# A nanobody for an Orbiliaceae serine hydrolase

Our target is a serine hydrolase domain-containing protein from Orbiliaceae, or possibly one domain of it: MFSDDDEYLAYYDPYNAQSMLTALHQLEKYIEEEGPFDGFLGFSHGCALTSTLLLGRASEKSRVPWQNPFKCAIFLAAGGPLDWEALHNNKLIWLDKSYNRSMINIPTAHIWAMNDKWGPSMSAVLEQICAPQARHGIVHNEGHTVPGRRSPEVLRGAIKAIRRTLQEVDTIAS

Our starting nanobody, the first baseline, is: QVQLVESGGGLVQPGRSLRLSCAASGYDVIYYVTAWYRQAPGKQRELVASIFSTGFTDYADSVKGRFTISRDNGKNTVYLQMNSLKPEDTAVYYCNVRSSNYWGQGTQVTVSS

Predicted complex (target, then binder):
């Protein structure tokens, strides 16, 4: 979020389902009270929470045609989404490559590393569940970080992915 | 197509209880914030209670401790249990998907001797 979403993640334990539900509630309440927003910009665990919320609202069972809380999303070194129904049954289940039930359809940018020590597979799963016609990305080798200190080409690629994502917001919104 | 149907309103004496139901179709209540609003004659519609997709709940100060919002996910239905009713609770009660234009038709609650 282009706002103060770190407050919602300050008390976050990824091994505790109730802690995850509390963080998701605080995010949902913030969006309902202060939104809508132009975009989301997140890193690591913040991406996991936001993608979980967005994916739930993209479900075929959730057909409310309403304002998307974000017009676009930029995911840096992202954690992957959780199974929403399992979480409500107090179980932590991270989605994997077999997931294919619904899709995040807003413009997205995905910047992540194959050598991320926290597991590039979660970033790959998140990218996979975003609409391919509306996603842009770069995979780099700079580890779990916002990239570009070591490679001008990686920096340019990340900026290009972000710019294309922002440009598509204007096209879709008009 | 999204549809919300309220029921359970009526005329009751002060201090009694009512349970309102909001039967939802066209969406699954576990993915959205569903709320009860009320509107008394000549007054603005006010938020009474919300149940978030996470199952957490919020209440207006005027109803805290007396009203309880809940849901039955299997029936796709949201409830408002209203205890210790006061004449000031007299209003039409509406169910709504928050941040949307989807509203029910309303159900009248009248609290009077």
């Amino acid at each position: 979020m282009f706002s103060d979403d770190d407050e919602y993640l300050a008390y976050y334990d990824p091994y505790n389902a109730q802690s995850m539900l509390t963080a998701l509630h605080q995010l949902e309440k913030y969006i309902e009270e202060e939104g809508p927003f132009d975009g989301f910009l997140g890193f690591s665990h913040g991406c996991a929470l936001t993608s979980t919320l967005l994916l739930g609202r993209a479900s075929e069972k959730s057909r409310v045609p309403w304002q998307n809380p974000f017009k676009c999303a930029i995911f840096l070194a992202a954690g992957g989404p959780l199974d929403w129904e399992a979480l409500h049954n107090n179980k932590l289940i991270w989605l994997d490559k077999s997931y294919n039930r619904s899709m995040i359809n807003i413009p997205t940018a995905h910047i992540w590393a194959m050598n991320d020590k926290w597991g590039p597979s979660m970033s790959a799963v998140l990218e996979q569940i975003c609409a391919p016609q509306a996603r842009h990305g770069i995979v780099h080798n700079e580890g779990h970080t916002v990239p570009g200190r070591r490679s001008p080409e990686v920096l340019r690629g990340a900026i290009k992915a972000i710019r294309r994502t922002l440009q598509e917001v204007d096209t879709i919104a008009s | 197509q999204v549809q919300l149907v309220e029921s359970g309103g009526g005329l009751v004496q002060p201090g009694r209880s009512l349970r309102l139901s909001c039967a939802a179709s066209g969406y699954d209540v576990i993915y959205y914030v569903t709320a009860w609003y009320r509107q008394a004659p000549g007054k603005q519609r006010e938020l009474v209670a919300s149940i978030f997709s996470t199952g957490f709940t919020d209440y207006a100060d005027s109803v805290k401790g007396r009203f309880t919002i809940s849901r039955d996910n299997g029936k796709n239905t949201v409830y408002l249990q209203m205890n210790s009713l006061k004449p000031e609770d007299t209003a039409v009660y509406y169910c709504n998907v928050r941040s949307s234009n989807y509203w029910g038709q309303g159900t009248q609650v009248t609290v009077s001797s």

The site spans a target helix running through H25, E28, K29 and E32, a loop around E60 and V64, and a helical patch at W84, E85 and H88. The binder's CDR2 lies along the first helix, CDR1 reaches all three regions, and CDR3 sits near the loop and target E32. We number each chain sequentially, without an antibody scheme.

Nothing here is measured: every structure and every outcome is a prediction.

## 1. Y27N

We begin in CDR1 with Y27N, which comes out behind in the prediction. The tyrosine rests against target V64, while the asparagine variant finds no reliable placement. A small amide is presumably a poor substitute for a ring beside valine.

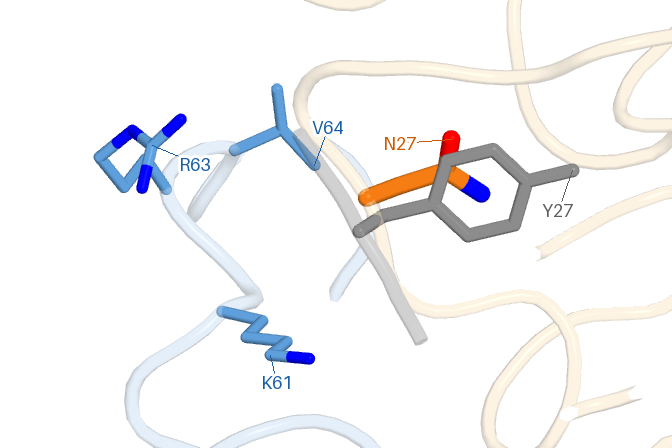
Y27N near target K61, R63 and V64, with the old side chain gray, the new one orange and target residues blue. Here and below, any dashes link polar atoms that lie close in one sampled model; the text follows the consensus of the predictions, so the two can differ.

## 2. D28I

Next door, D28I leaves predicted binding about the same. The aspartate only grazes target K61, and the isoleucine leans on target E60. That new contact brings no evident advantage, so we keep aspartate.

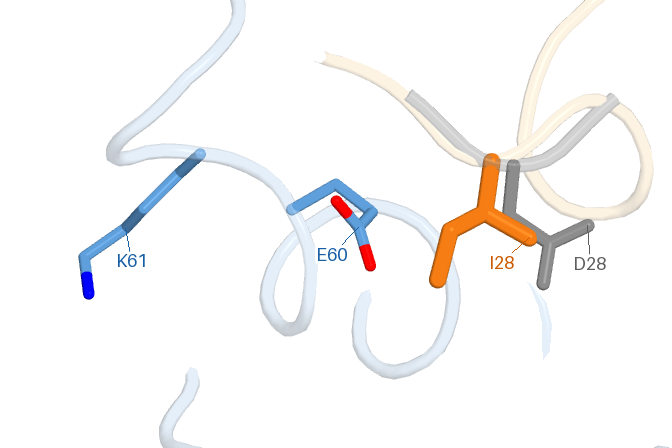
D28I beside target E60 and K61.

## 3. Y31E

Y31E, also in CDR1, gives a large predicted loss. The tyrosine lies against target G56, S59 and W84 and hydrogen-bonds to E85. With glutamate, the binding mode is uncertain. We have removed a broad packing surface, and probably put a negative charge near another.

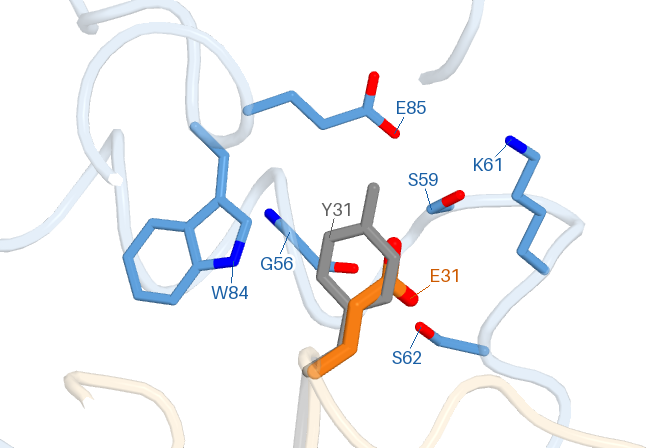
Y31E laid onto the earlier pose, with target G56, S59, W84 and E85.

## 4. F52L

In CDR2, F52L makes predicted binding much weaker. The phenylalanine covers target H25, E28 and K29, and the leucine variant has no convincing pose. Both residues are hydrophobic, so the ring's size and flat shape likely matter.

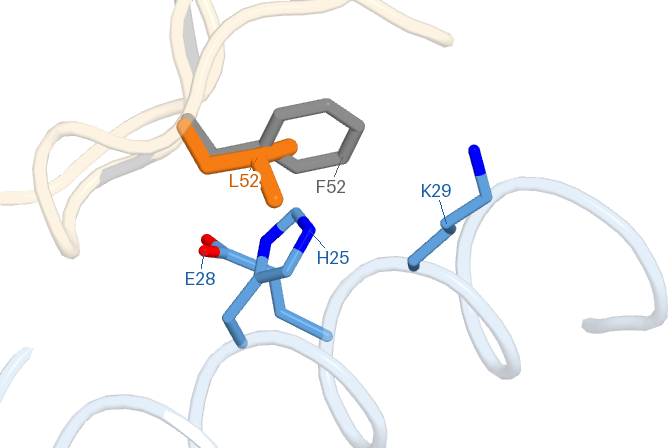
F52L laid onto the earlier pose, with target H25, E28 and K29.

## 5. Y27L

Y27L comes out far behind in the prediction. Leucine might seem a natural partner for target V64, yet the tyrosine's contact gives way to an unresolved binding mode. Hydrophobicity alone appears insufficient, though the contacts don't explain why leucine fares worse than asparagine.

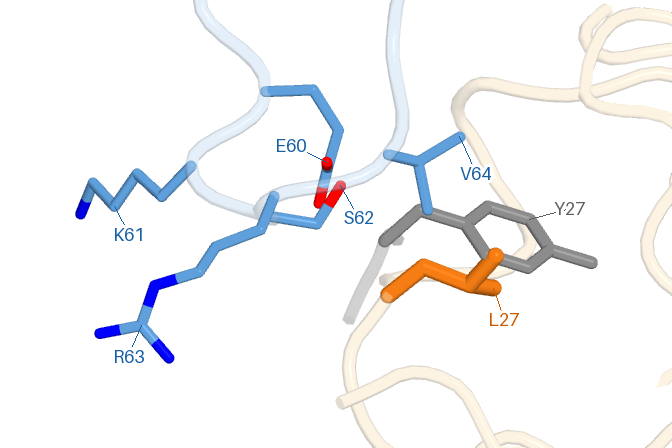
Y27L beside the target loop from E60 to V64.

## 6. Y32G

With Y32G in CDR1, the prediction hardly moves. The tyrosine's packing on target S62 and V64 disappears, and glycine just brushes target E28. Binder V2 and Y102 also leave V64, while binder Y31 picks up target K61. These loop contacts seem negotiable, but without a gain we keep tyrosine.

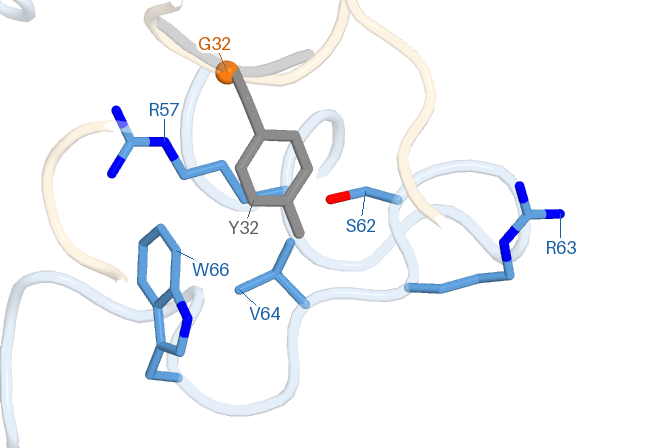
Y32G with target R57, S62, V64 and W66.

## 7. Y27R

Y27R is a predicted loss. Arginine is long and positive, but we get no dependable pose to replace the one with tyrosine on target V64. Amide, aliphatic and charged replacements all trail, suggesting that the ring helps, perhaps by shaping CDR1.

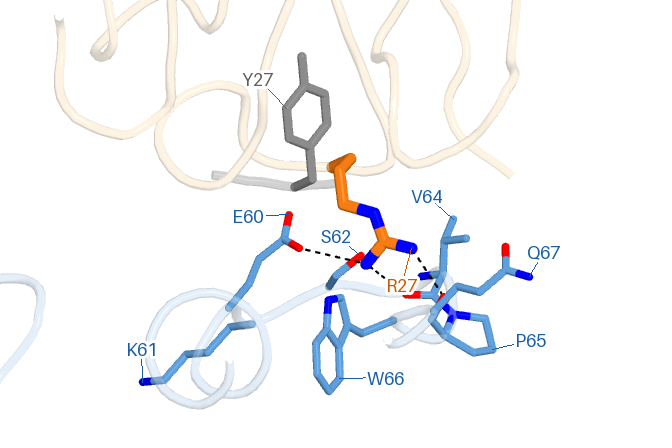
Y27R with target E60, K61, V64 and W66.

## 8. V33H

V33H, in CDR1, comes out level in the prediction. Valine touches target E28 and E32; histidine packs on E32 and hydrogen-bonds to it. Binder I30 gains contact with target H88, but binder S99 loses its own bond to E32, and binder Y31 leaves target S59. The changes may simply cancel, and valine stays.

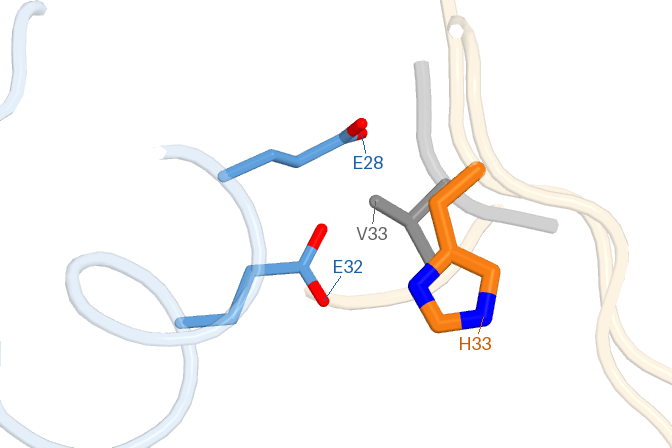
V33H facing target E28 and E32.

## 9. D28Y

For D28Y, predicted binding is essentially unchanged. Where aspartate skims target K61, the tyrosine packs on target E60, with a backbone hydrogen bond too. Binder Y31 trades target S59 for a backbone bond with R57, and binder Y32 shifts from target S62 to E60. This rearrangement leaves us with the same baseline.

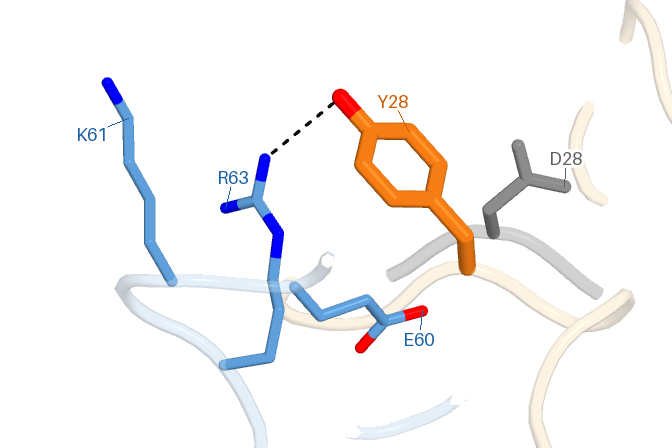
D28Y near target E60, K61 and R63.

## 10. V33A

Predicted binding is weaker with V33A. Valine reaches target E28 and E32, whereas the alanine variant cannot be placed with confidence. Since histidine is tolerated, we can infer that a lone methyl group fills too little space.

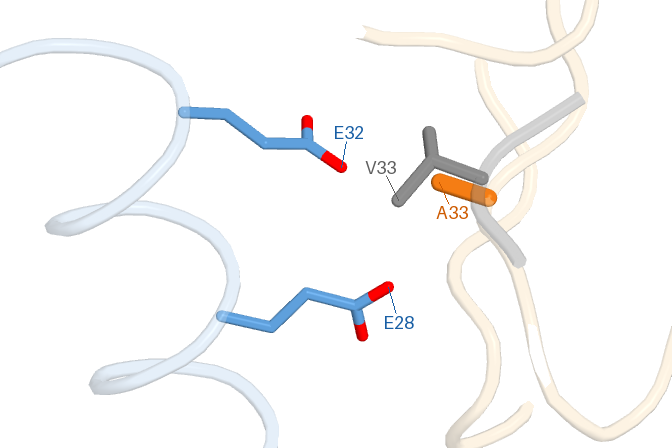
V33A beside target E28 and E32.

## 11. Y102N

In CDR3, Y102N comes out ahead in the prediction. The tyrosine sits on target V64 and P65, while asparagine makes no lasting target contact. Elsewhere, binder T54 gains a hydrogen bond to target H25, and binder V97 meets target W66, although the binder's Y31 and S99 lose target S59 and E32, respectively. Removing the ring may let the nanobody settle differently. Y102N enters the baseline.

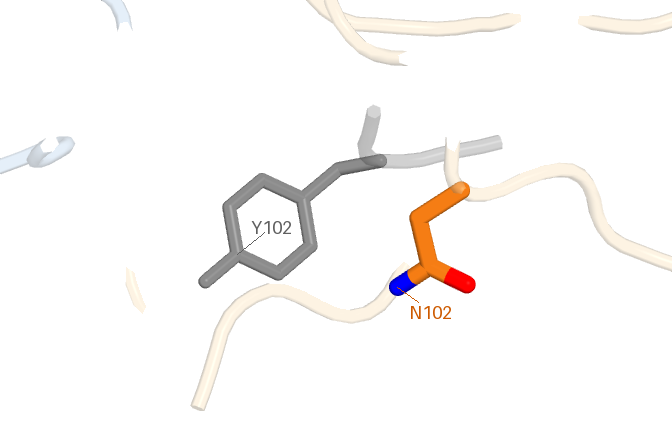
Y102N with the old binder laid onto the new pose, and no target residue close enough to draw.

## 12. D58P

Back in CDR2, D58P brings a large predicted loss. The aspartate forms a salt bridge with target K29, despite lying near the like-charged target E33. The proline variant has no trustworthy pose. Proline both removes the charge and constrains the backbone, and we cannot separate those effects.

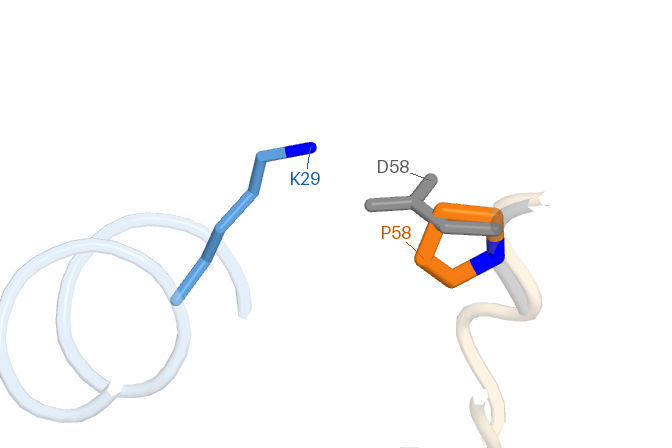
D58P laid onto the earlier pose, with target K29.

## 13. R98N

R98N, in CDR3, falls far behind in the prediction. The arginine only lightly touches target E32, E33 and W66, yet with asparagine the pose becomes uncertain. Such faint contacts hardly explain the result; attraction between arginine and the two glutamates may contribute.

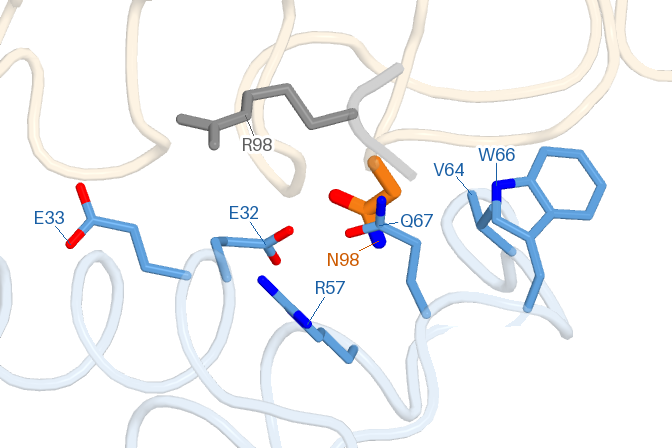
R98N laid onto the earlier pose, with target E32, E33 and W66.

## 14. V33R

V33R gives a predicted gain. Valine packs on target E28 and E32, and arginine on E32 alone. A salt bridge to that glutamate does appear, but it comes from binder R98. Binder D28 now packs on target E60, and binder Y32 hydrogen-bonds to it. A long, positive side chain plausibly suits this acidic surface, with some benefit arriving indirectly. We carry V33R forward alongside Y102N.

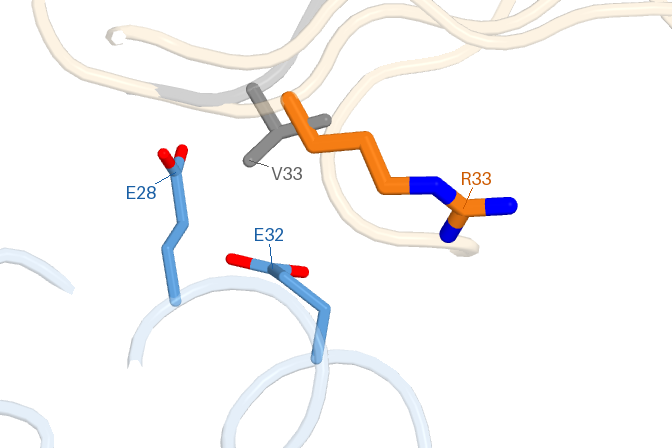
V33R facing target E28 and E32.

## 15. Y31D

With Y31D, predicted binding is much weaker. In this baseline the tyrosine lies against target G56, R57, E60 and W84; the aspartate variant yields no clear binding mode. As with glutamate, the likely trouble is lost ring packing plus negative charge in an acidic neighborhood.

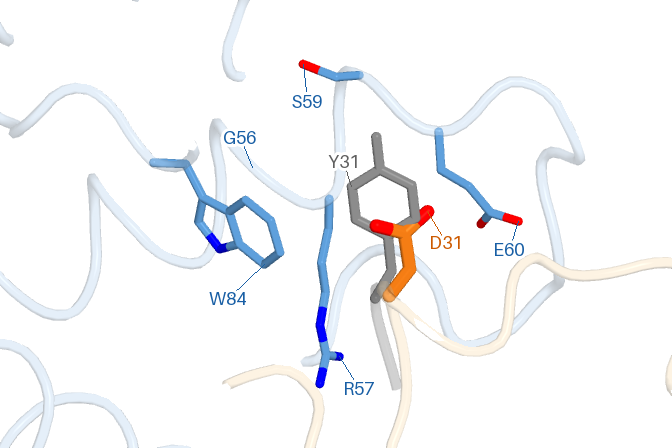
Y31D laid onto the earlier pose, with target G56, R57, E60 and W84.

## 16. I30R

I30R, in CDR1, makes predicted binding stronger. Isoleucine by now scarcely reaches target W84, while arginine forms a salt bridge with target E85. Binder Y31 also regains its hydrogen bond to E85. A marginal contact becomes a charge pair, which probably accounts for the gain. I30R joins the baseline.

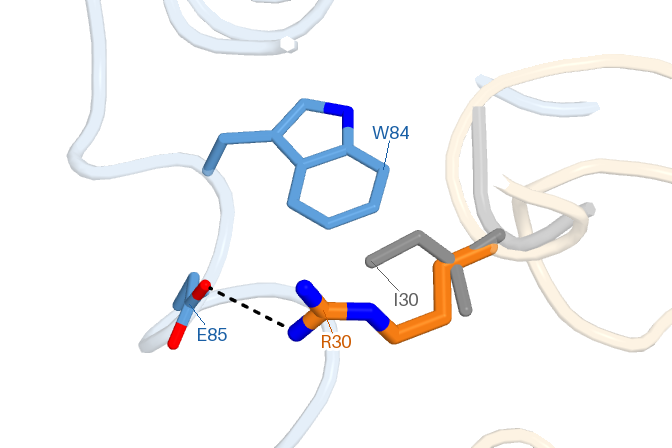
I30R beside target W84 and E85.

## 17. S53K

In CDR2, S53K produces a large predicted loss. The serine makes backbone hydrogen bonds with target E28 and H88, plus a further bond to E28. Lysine could in principle pair with that glutamate, but no credible pose emerges. It is probably too long for this snug polar spot.

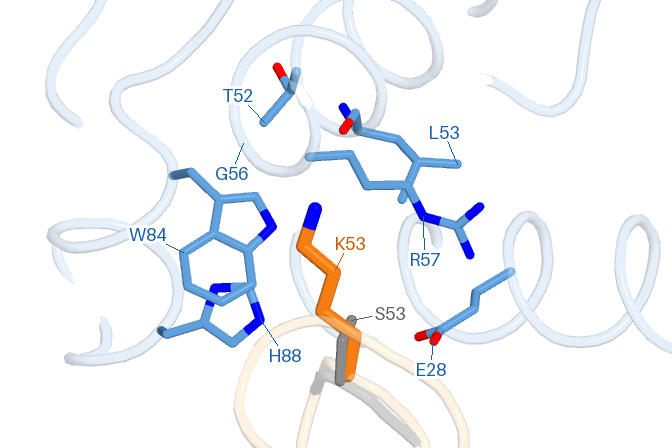
S53K laid onto the earlier pose, with target E28, W84 and H88.

## 18. D28Y

On the present baseline, D28Y comes out far behind in the prediction. Aspartate and tyrosine both pack on target E60 and make a backbone hydrogen bond with it. Binder R33 gains a backbone bond with target E28, while binder Y31 loses its bond to target E85. That loss may contribute, but hardly explains the size of the drop. The same substitution is neutral on the starting design, so context matters, and we keep aspartate.

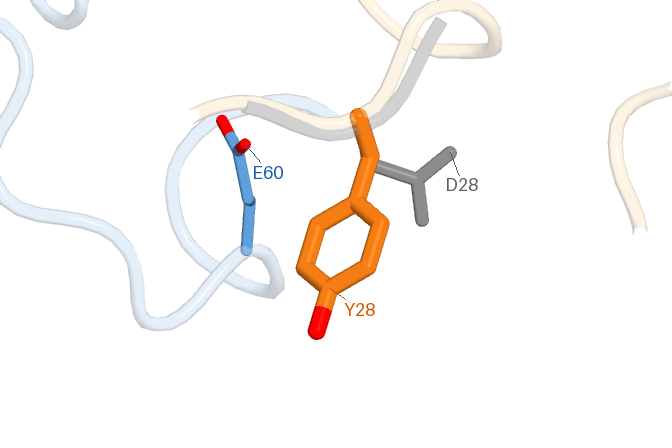
D28Y beside target E60.

## What this target wants

Our best design carries I30R/V33R/Y102N: QVQLVESGGGLVQPGRSLRLSCAASGYDVRYYRTAWYRQAPGKQRELVASIFSTGFTDYADSVKGRFTISRDNGKNTVYLQMNSLKPEDTAVYYCNVRSSNNWGQGTQVTVSS

It comes out far ahead of the start in the prediction, with moderate confidence in its interface.

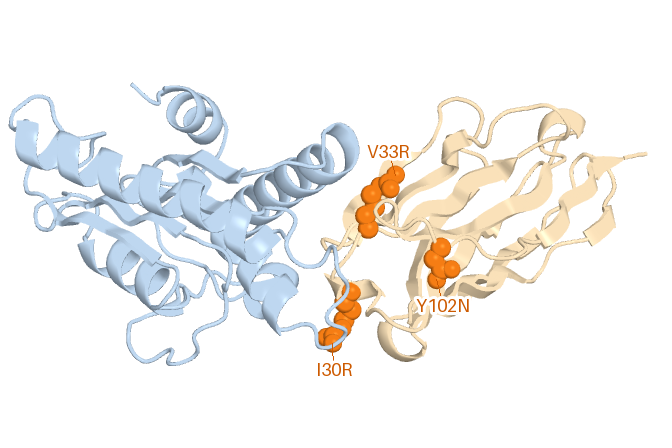
The final complex, with the target pale blue, the binder pale orange and side chains that differ from the start as orange spheres.

The predictions favor two aromatic anchors on the binder: Y31 against target G56, E60 and W84, and F52 across target H25, E28 and K29. Beside F52, they favor a small hydrogen-bonding residue at 53. Binder T54 and F56 cover the helix around target L21 and H25, though neither is varied here.

For charge, they favor binder arginines at 30, paired with target E85, and at 33 and 98, against target E32, with binder D58 opposite target K29. At the edge, asparagine is preferred to tyrosine at binder position 102. Binder Y27 is worth keeping, although it is not among the final contacts. Binder Y32 ends up widely packed on the target loop, but its tolerance of glycine is tested only on the starting design.

On the binder, the predictions argue against acids at 31, alanine at 33, leucine at 52, lysine at 53, proline at 58, asparagine at 98 and, once the three retained substitutions are in place, tyrosine at 28.